# Fitting a minibinder to an aspartyl protease

One isoleucine in this target, an aspartyl protease from Eubacteriales, does double duty. Its backbone offers hydrogen bonds to a partner chain, while its side chain offers a hydrophobic surface. Our starting design, an 87-residue minibinder, uses both.

The target sequence: MRITCRDGLLFISLEVSYQGGKKTVDNVVINTGASRTVISPDAVAEIGIKYGPGDRIVGAYGIGGQQYAFEKQVEGIRFGPFRVGACNVDFGLIDPEGNINGLLGLDLLMQAGVVIDLKNLLFYEGL

The starting binder: NKALRRFLEFLFEAILDQYEENKNSSEEEYWPFDIPVEITEEEAKEIVKELKKLLKEEGLDGKISLFLIKKGDIYPIRVFIKPEEEN

That isoleucine is the target's Ile57. The binder's first strand and the following loop run alongside it, the first helix lies across the target's Tyr51, Tyr68 and Phe70, and the second helix also reaches Tyr68.

Every structure and binding outcome here is computed by a prediction model, not measured. Each variant is built on the running best and compared with it.

## 1. E38D

Does binding survive E38D intact?

Result: Yes, and it is predicted to improve.

In the binder's loop, Glu38 lies against the target's Arg56 and Val58 and forms a salt bridge with the arginine. The shorter Asp keeps the backbone hydrogen bond to the target's Ile57 and still touches Arg56, but loses the bridge and the Val58 contact. These losses do not explain the gain. E38D is carried forward.

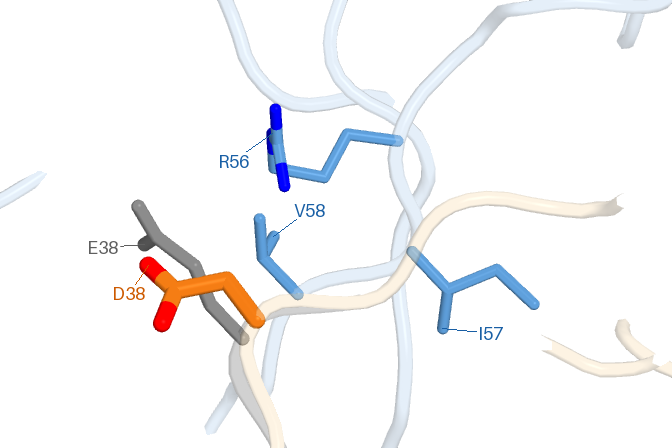
E38D beside target Arg56, Ile57 and Val58, with the old side chain in gray, the new one in orange and target residues in blue. Dashes in these pictures mark polar contacts in a single prediction; a bond that most other predictions lack is treated as absent in the text.

## 2. F7L

Is the F7L variant a better binder than the running best?

Result: No, it is predicted to be a far poorer one.

Phe7, on the binder's first helix, nestles among the target's Ile57, Tyr68 and Ala69. With Leu there, the model cannot place the binder reliably. Leucine is hydrophobic too, so the size and flat shape of the ring probably matter.

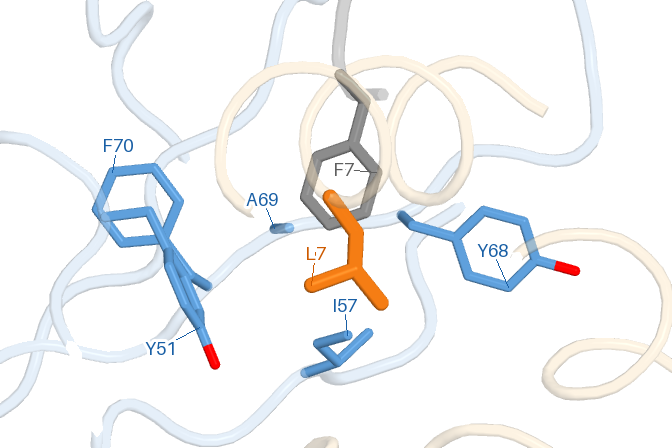
F7L laid onto the earlier design's pose, with target Tyr51, Ile57, Tyr68, Ala69 and Phe70.

## 3. R6F

Does R6F weaken the interaction with the target?

Result: Yes, the modelled interaction weakens.

The binder's Arg6, also on the first helix, pairs its charge with the target's Asp42 and leans on Leu93. Phe touches both but cannot form a salt bridge. A nonpolar ring is probably a poor neighbor for that carboxylate.

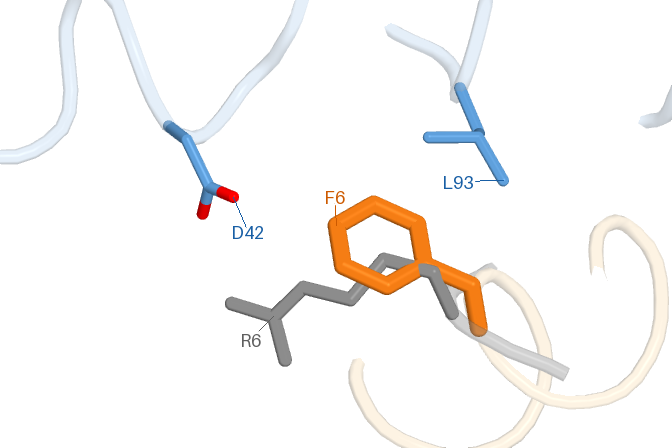
R6F beside target Asp42 and Leu93.

## 4. D38E/I39L

Does D38E/I39L leave binding better or worse?

Result: Worse, according to the prediction.

In the binder's loop, Glu38 recovers its original contacts, while Leu39 keeps the target's Val58 and Tyr68 but loses Ile57. The binder's Lys2, Ala3 and Ile47 also lose contacts. Undoing the first variant probably accounts for some of the drop, and leucine's share cannot be separated out.

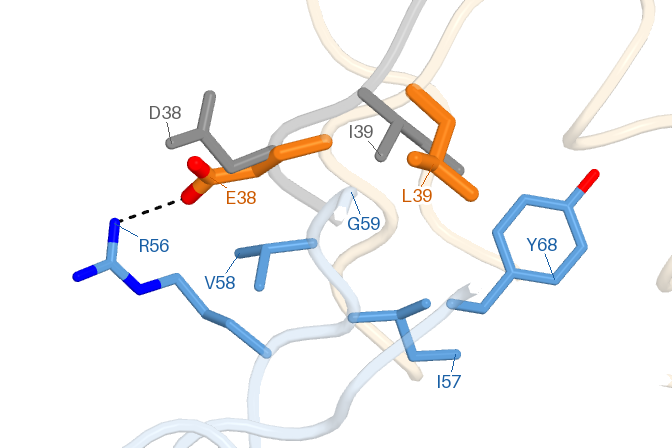
D38E/I39L with target Arg56, Ile57, Val58, Gly59 and Tyr68.

## 5. D38P

Does binding survive D38P intact?

Result: No, predicted binding weakens sharply.

The binder's Asp38 makes a backbone hydrogen bond with the target's Ile57. Proline has no amide hydrogen to donate and restricts backbone shape, either of which could disrupt that pairing. This remains an inference, since the variant yields no trustworthy bound structure.

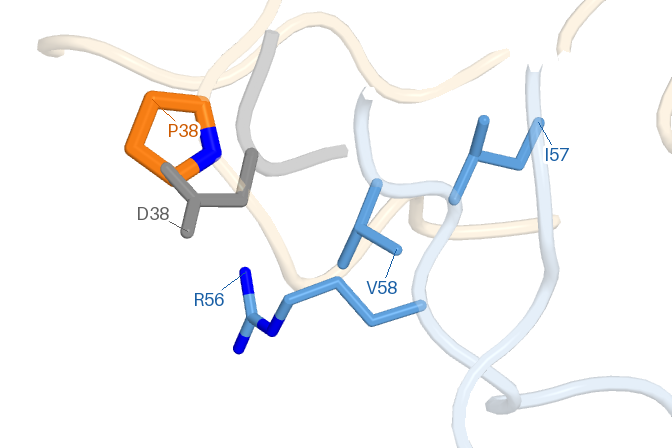
D38P laid onto the earlier design's pose, with target Arg56, Ile57 and Val58.

## 6. F10Y/L11V

Does F10Y/L11V make a better binder than the running best?

Result: Yes, it is predicted to be the better binder.

On the binder's first helix, Tyr10 keeps phenylalanine's contacts with the target's Pro41 and Phe70, reaches Leu93 and hydrogen-bonds to Asp42. The smaller Val11 stays against the target's Tyr51 but lets go of Ile57. The binder's Lys2 and Ala3 lose contacts, and its Asp17 loses a salt bridge to the target's Lys50.

The new hydrogen bond is a plausible source of the gain, but neither replacement is tested alone. Both are carried forward.

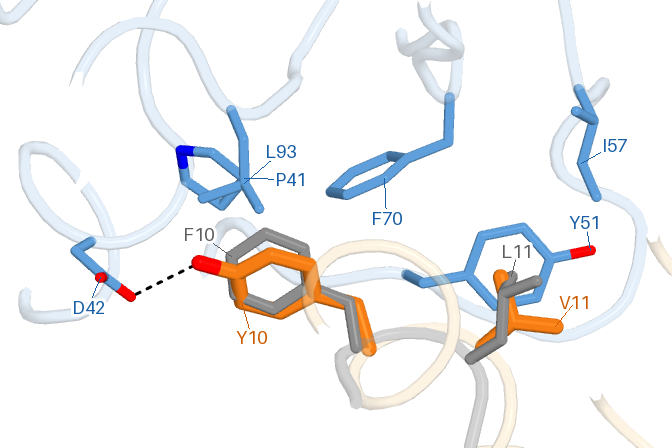
F10Y/L11V with target Pro41, Asp42, Tyr51, Ile57, Phe70 and Leu93.

## 7. N22E

Does N22E weaken the interaction?

Result: No, the computed interaction is essentially unaffected.

Position 22, far along the binder's first helix, makes no lasting target contact as Asn or Glu, so the new charge has no obvious partner. The binder's Gln18 slips off the target's Pro53 at no apparent cost. The running best keeps Asn.

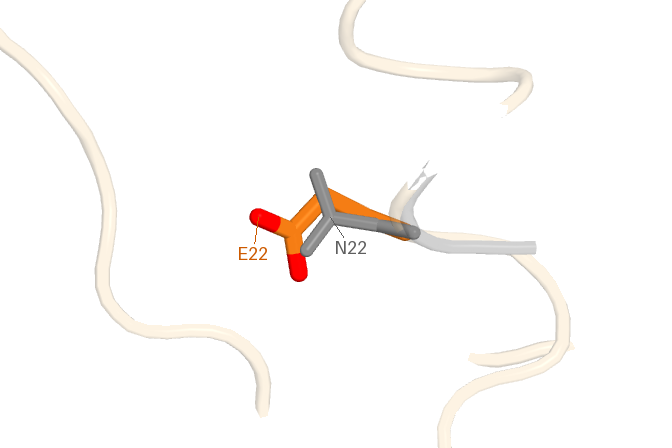
N22E, with no target residue close enough to draw.

## 8. F7L

With Tyr10 and Val11 now in the binder, does F7L leave binding better or worse?

Result: Far worse, the model predicts.

Once the ring that rests on the target's Ile57, Tyr68 and Ala69 is gone, there is again no dependable placement for the binder. The nearby tyrosine does not appear to compensate.

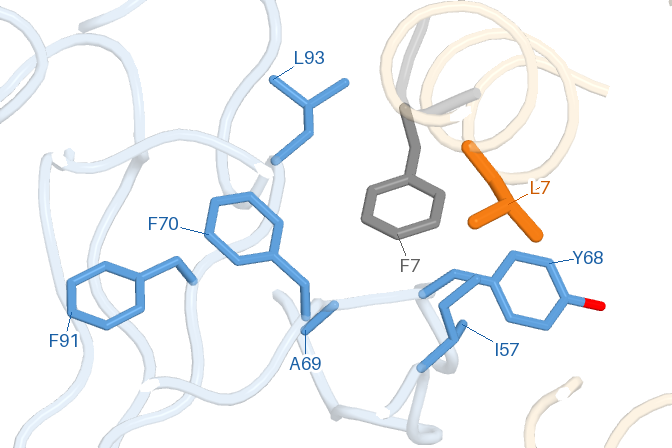
F7L with target Ile57, Tyr68, Ala69, Phe70, Phe91 and Leu93.

## 9. K2R

Does binding survive K2R intact?

Result: Yes, predicted binding is about the same.

At the start of the binder's first helix, Lys2 no longer holds a steady contact with the target, and Arg finds none either. Exchanging one free positive side chain for another seems to matter little, and Lys stays.

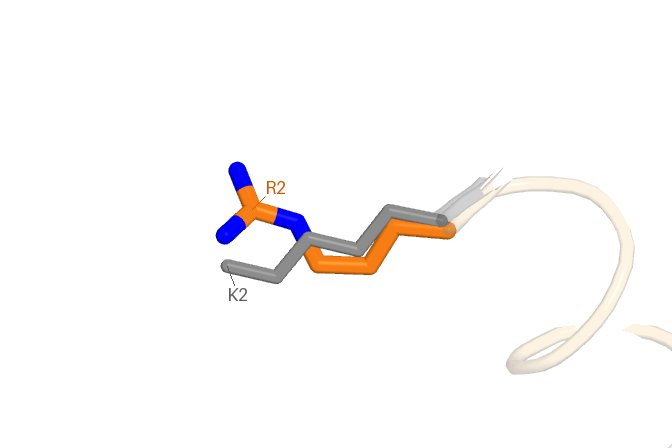
K2R, with no target residue near enough to show.

## 10. V11T

Is the V11T variant a better binder than the running best?

Result: No, it is expected to bind far more poorly.

Val and Thr have similar shapes, and at binder position 11 both touch the target's Tyr51. The binder's Lys2 and Ile39 even gain contacts, so contacts alone do not explain the drop. Thr swaps a methyl group for a hydroxyl, and burying that polar group without a hydrogen-bond partner may be costly.

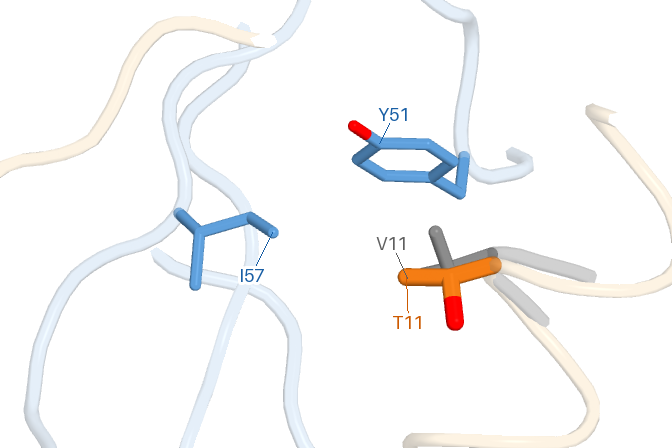
V11T beside target Tyr51 and Ile57.

## 11. F7I

Does F7I weaken the interaction?

Result: Yes, it greatly weakens the predicted interaction.

The binder's Ile7 touches the target's Tyr68 and Ala69 but, unlike Phe, misses Ile57. The binder's Tyr10 also loses its hydrogen bond to Asp42, and its Ile47 leaves Tyr68. Gains elsewhere, including the restored salt bridge to the target's Lys50, do not make up for it. A branched aliphatic side chain apparently cannot span the space that the ring fills.

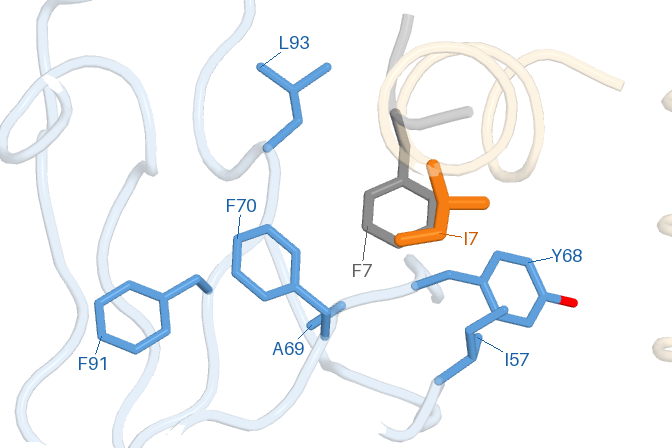
F7I with target Ile57, Tyr68, Ala69, Phe70, Phe91 and Leu93.

## 12. E43A

Does E43A leave binding better or worse?

Result: Better, by the model's prediction.

Glu43, on the binder's second helix, rests against the target's Tyr68, which Ala only grazes. Meanwhile the binder's Phe7 reaches the target's Phe70, its Ile39 reaches Gly59, and its Asp38 forms a salt bridge with Arg56. Trimming a charged side chain may let the surfaces settle together, and alanine also suits a helix. E43A joins the running best.

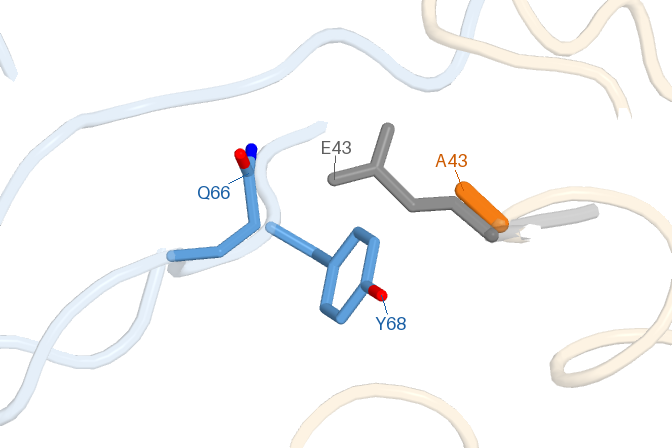
E43A beside target Gln66 and Tyr68.

## 13. A14G

Does binding survive A14G intact?

Result: No, it is predicted to weaken.

The methyl group of the binder's Ala14 sits against the target's Tyr51, which Gly hardly reaches. The binder's Phe7 and Tyr10 both lose the target's Phe70, and the salt bridge to Arg56 disappears. Glycine probably costs both local packing and stability in the first helix.

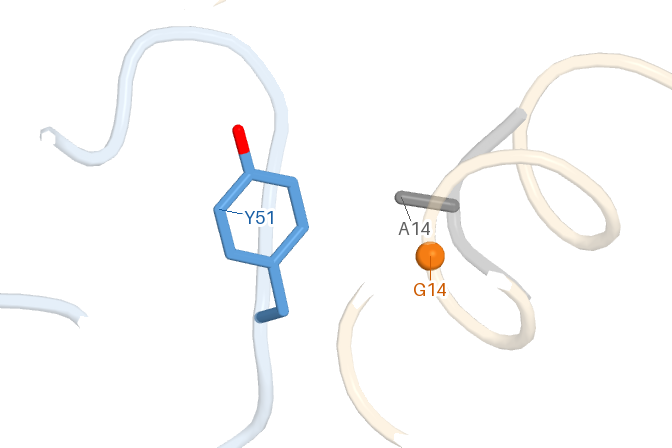
A14G beside target Tyr51.

## 14. I39V

Does I39V make a better binder than the running best?

Result: No, it is modelled as a poorer binder.

In the binder's loop, Ile39 spans the target's Val58, Gly59 and Tyr68. Val, one carbon smaller, retains only Tyr68. The salt bridge to the target's Arg56 goes too, suggesting that isoleucine's reach helps hold the loop against the target's strand.

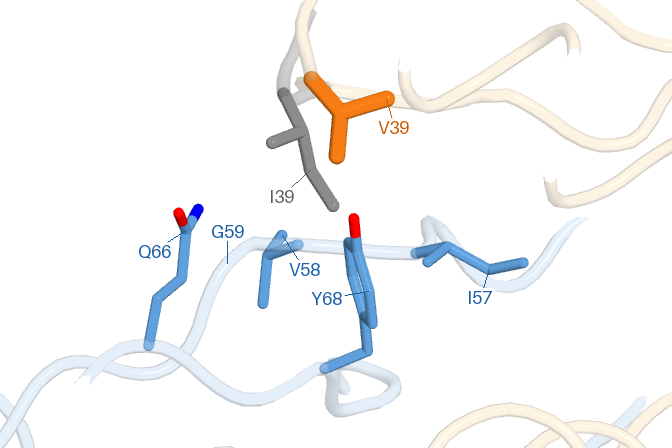
I39V with target Ile57, Val58, Gly59, Gln66 and Tyr68.

## 15. D38G

Does D38G weaken the interaction?

Result: Yes, the computed interaction is weaker.

The binder's Gly38 preserves the backbone hydrogen bond to the target's Ile57, but gives up aspartate's packing and salt bridge with Arg56. The side chain therefore seems to contribute, although glycine's flexibility could also loosen the loop.

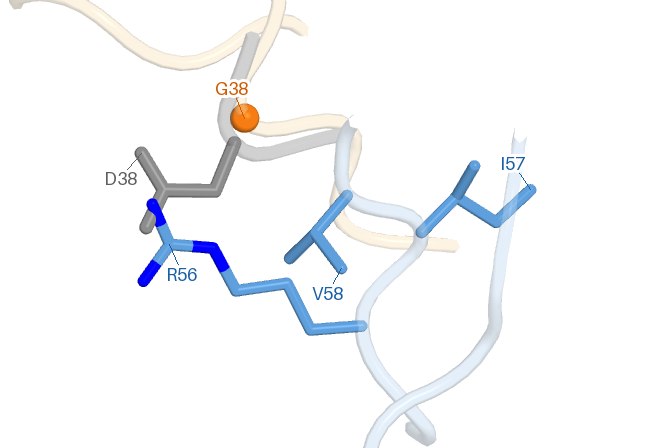
D38G beside target Arg56, Ile57 and Val58.

## 16. A3S/I39V

Does A3S/I39V leave binding better or worse?

Result: Predicted binding is worse.

Early in the binder's first helix, Ala3 just brushes the target's Leu93, and Ser brushes Gln67 as well. The binder's Val39 again loses the target's Val58 and Gly59. Since I39V is unfavorable alone, it is the likelier cause.

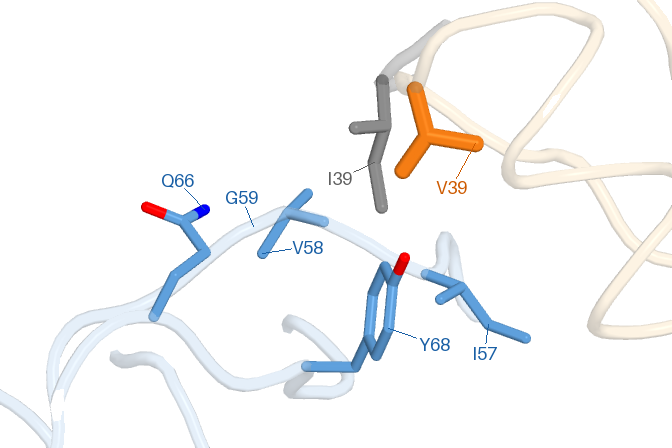
The I39V replacement of this pair, with target Ile57, Val58, Gly59, Gln66 and Tyr68.

## 17. A3S

Does binding survive A3S on its own?

Result: Yes, it is predicted to stay about level.

Here the binder's Ser3 trades alanine's glancing contact with the target's Leu93 for a hydrogen bond to Gln67. At the rim of an interface, such a bond may do little more than replace one with water. The running best keeps Ala.

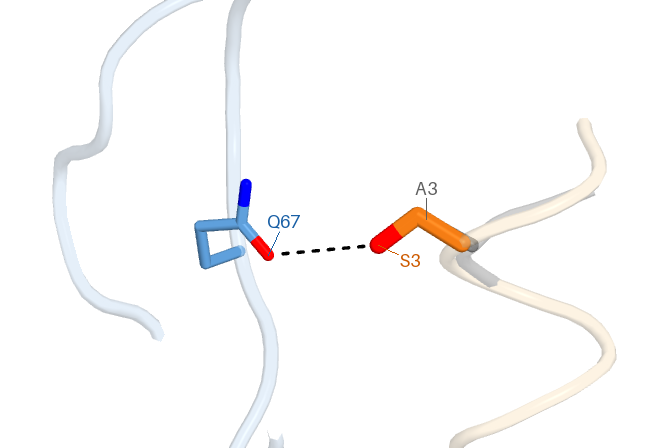
A3S beside target Gln67.

## 18. F7L/A14G

Is the F7L/A14G variant a better binder than the running best?

Result: No, it is predicted to be far poorer.

The binder's Leu7 keeps the target's Tyr68 and Ala69 but loses Ile57 and Phe70, while its Gly14 scarcely meets Tyr51. Each replacement is unfavorable alone, and the size of this drop resembles that of the earlier F7L variants.

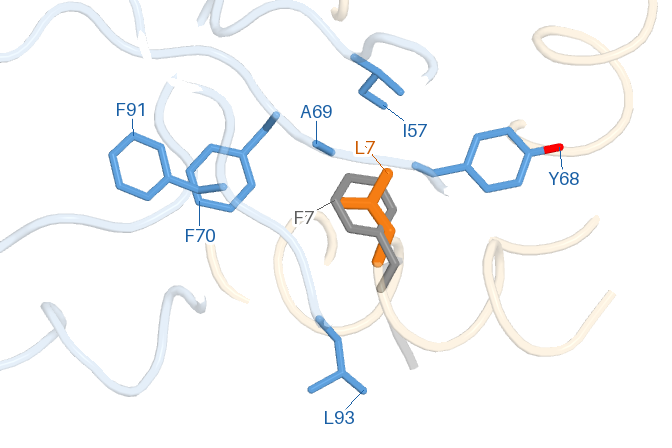
The F7L replacement of this pair, with target Ile57, Tyr68, Ala69, Phe70, Phe91 and Leu93.

## What this target wants from a binder

The best design overall carries F10Y/L11V/E38D/E43A. It is predicted to bind far better than the start, with a confidently modelled interface.

Its sequence: NKALRRFLEYVFEAILDQYEENKNSSEEEYWPFDIPVDITEEAAKEIVKELKKLLKEEGLDGKISLFLIKKGDIYPIRVFIKPEEEN

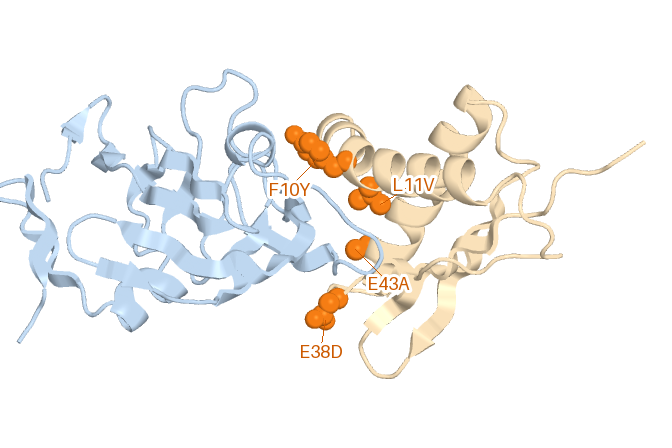
The final complex, with the target in pale blue, the binder in pale orange and side chains that differ from the start as orange spheres.

Along the binder's first helix, the predictions favor Phe at position 7, where its ring spans the target's Ile57, Tyr68, Ala69 and Phe70. They favor nonpolar side chains facing the target's Tyr51, here Val11 and Ala14. Near the target's Asp42 they favor polar partners: Tyr10, tested only together with Val11, and Arg over Phe at position 6, although that arginine's salt bridge is absent from the final model.

Along the strand and loop, they favor backbone hydrogen bonds from binder positions 36 and 38 to the target's Ile57, with Asp38 facing the target's Arg56 and Ile39 reaching its Val58, Gly59 and Tyr68. On the second helix, a small Ala is preferred to Glu at position 43.

The largest predicted penalties come from Leu or Ile at binder position 7, Thr at 11 and Pro at 38. Gly at 14 or 38 and Val at 39 are also worth avoiding. The replacements tried at peripheral positions 2, 3 and 22 make little predicted difference.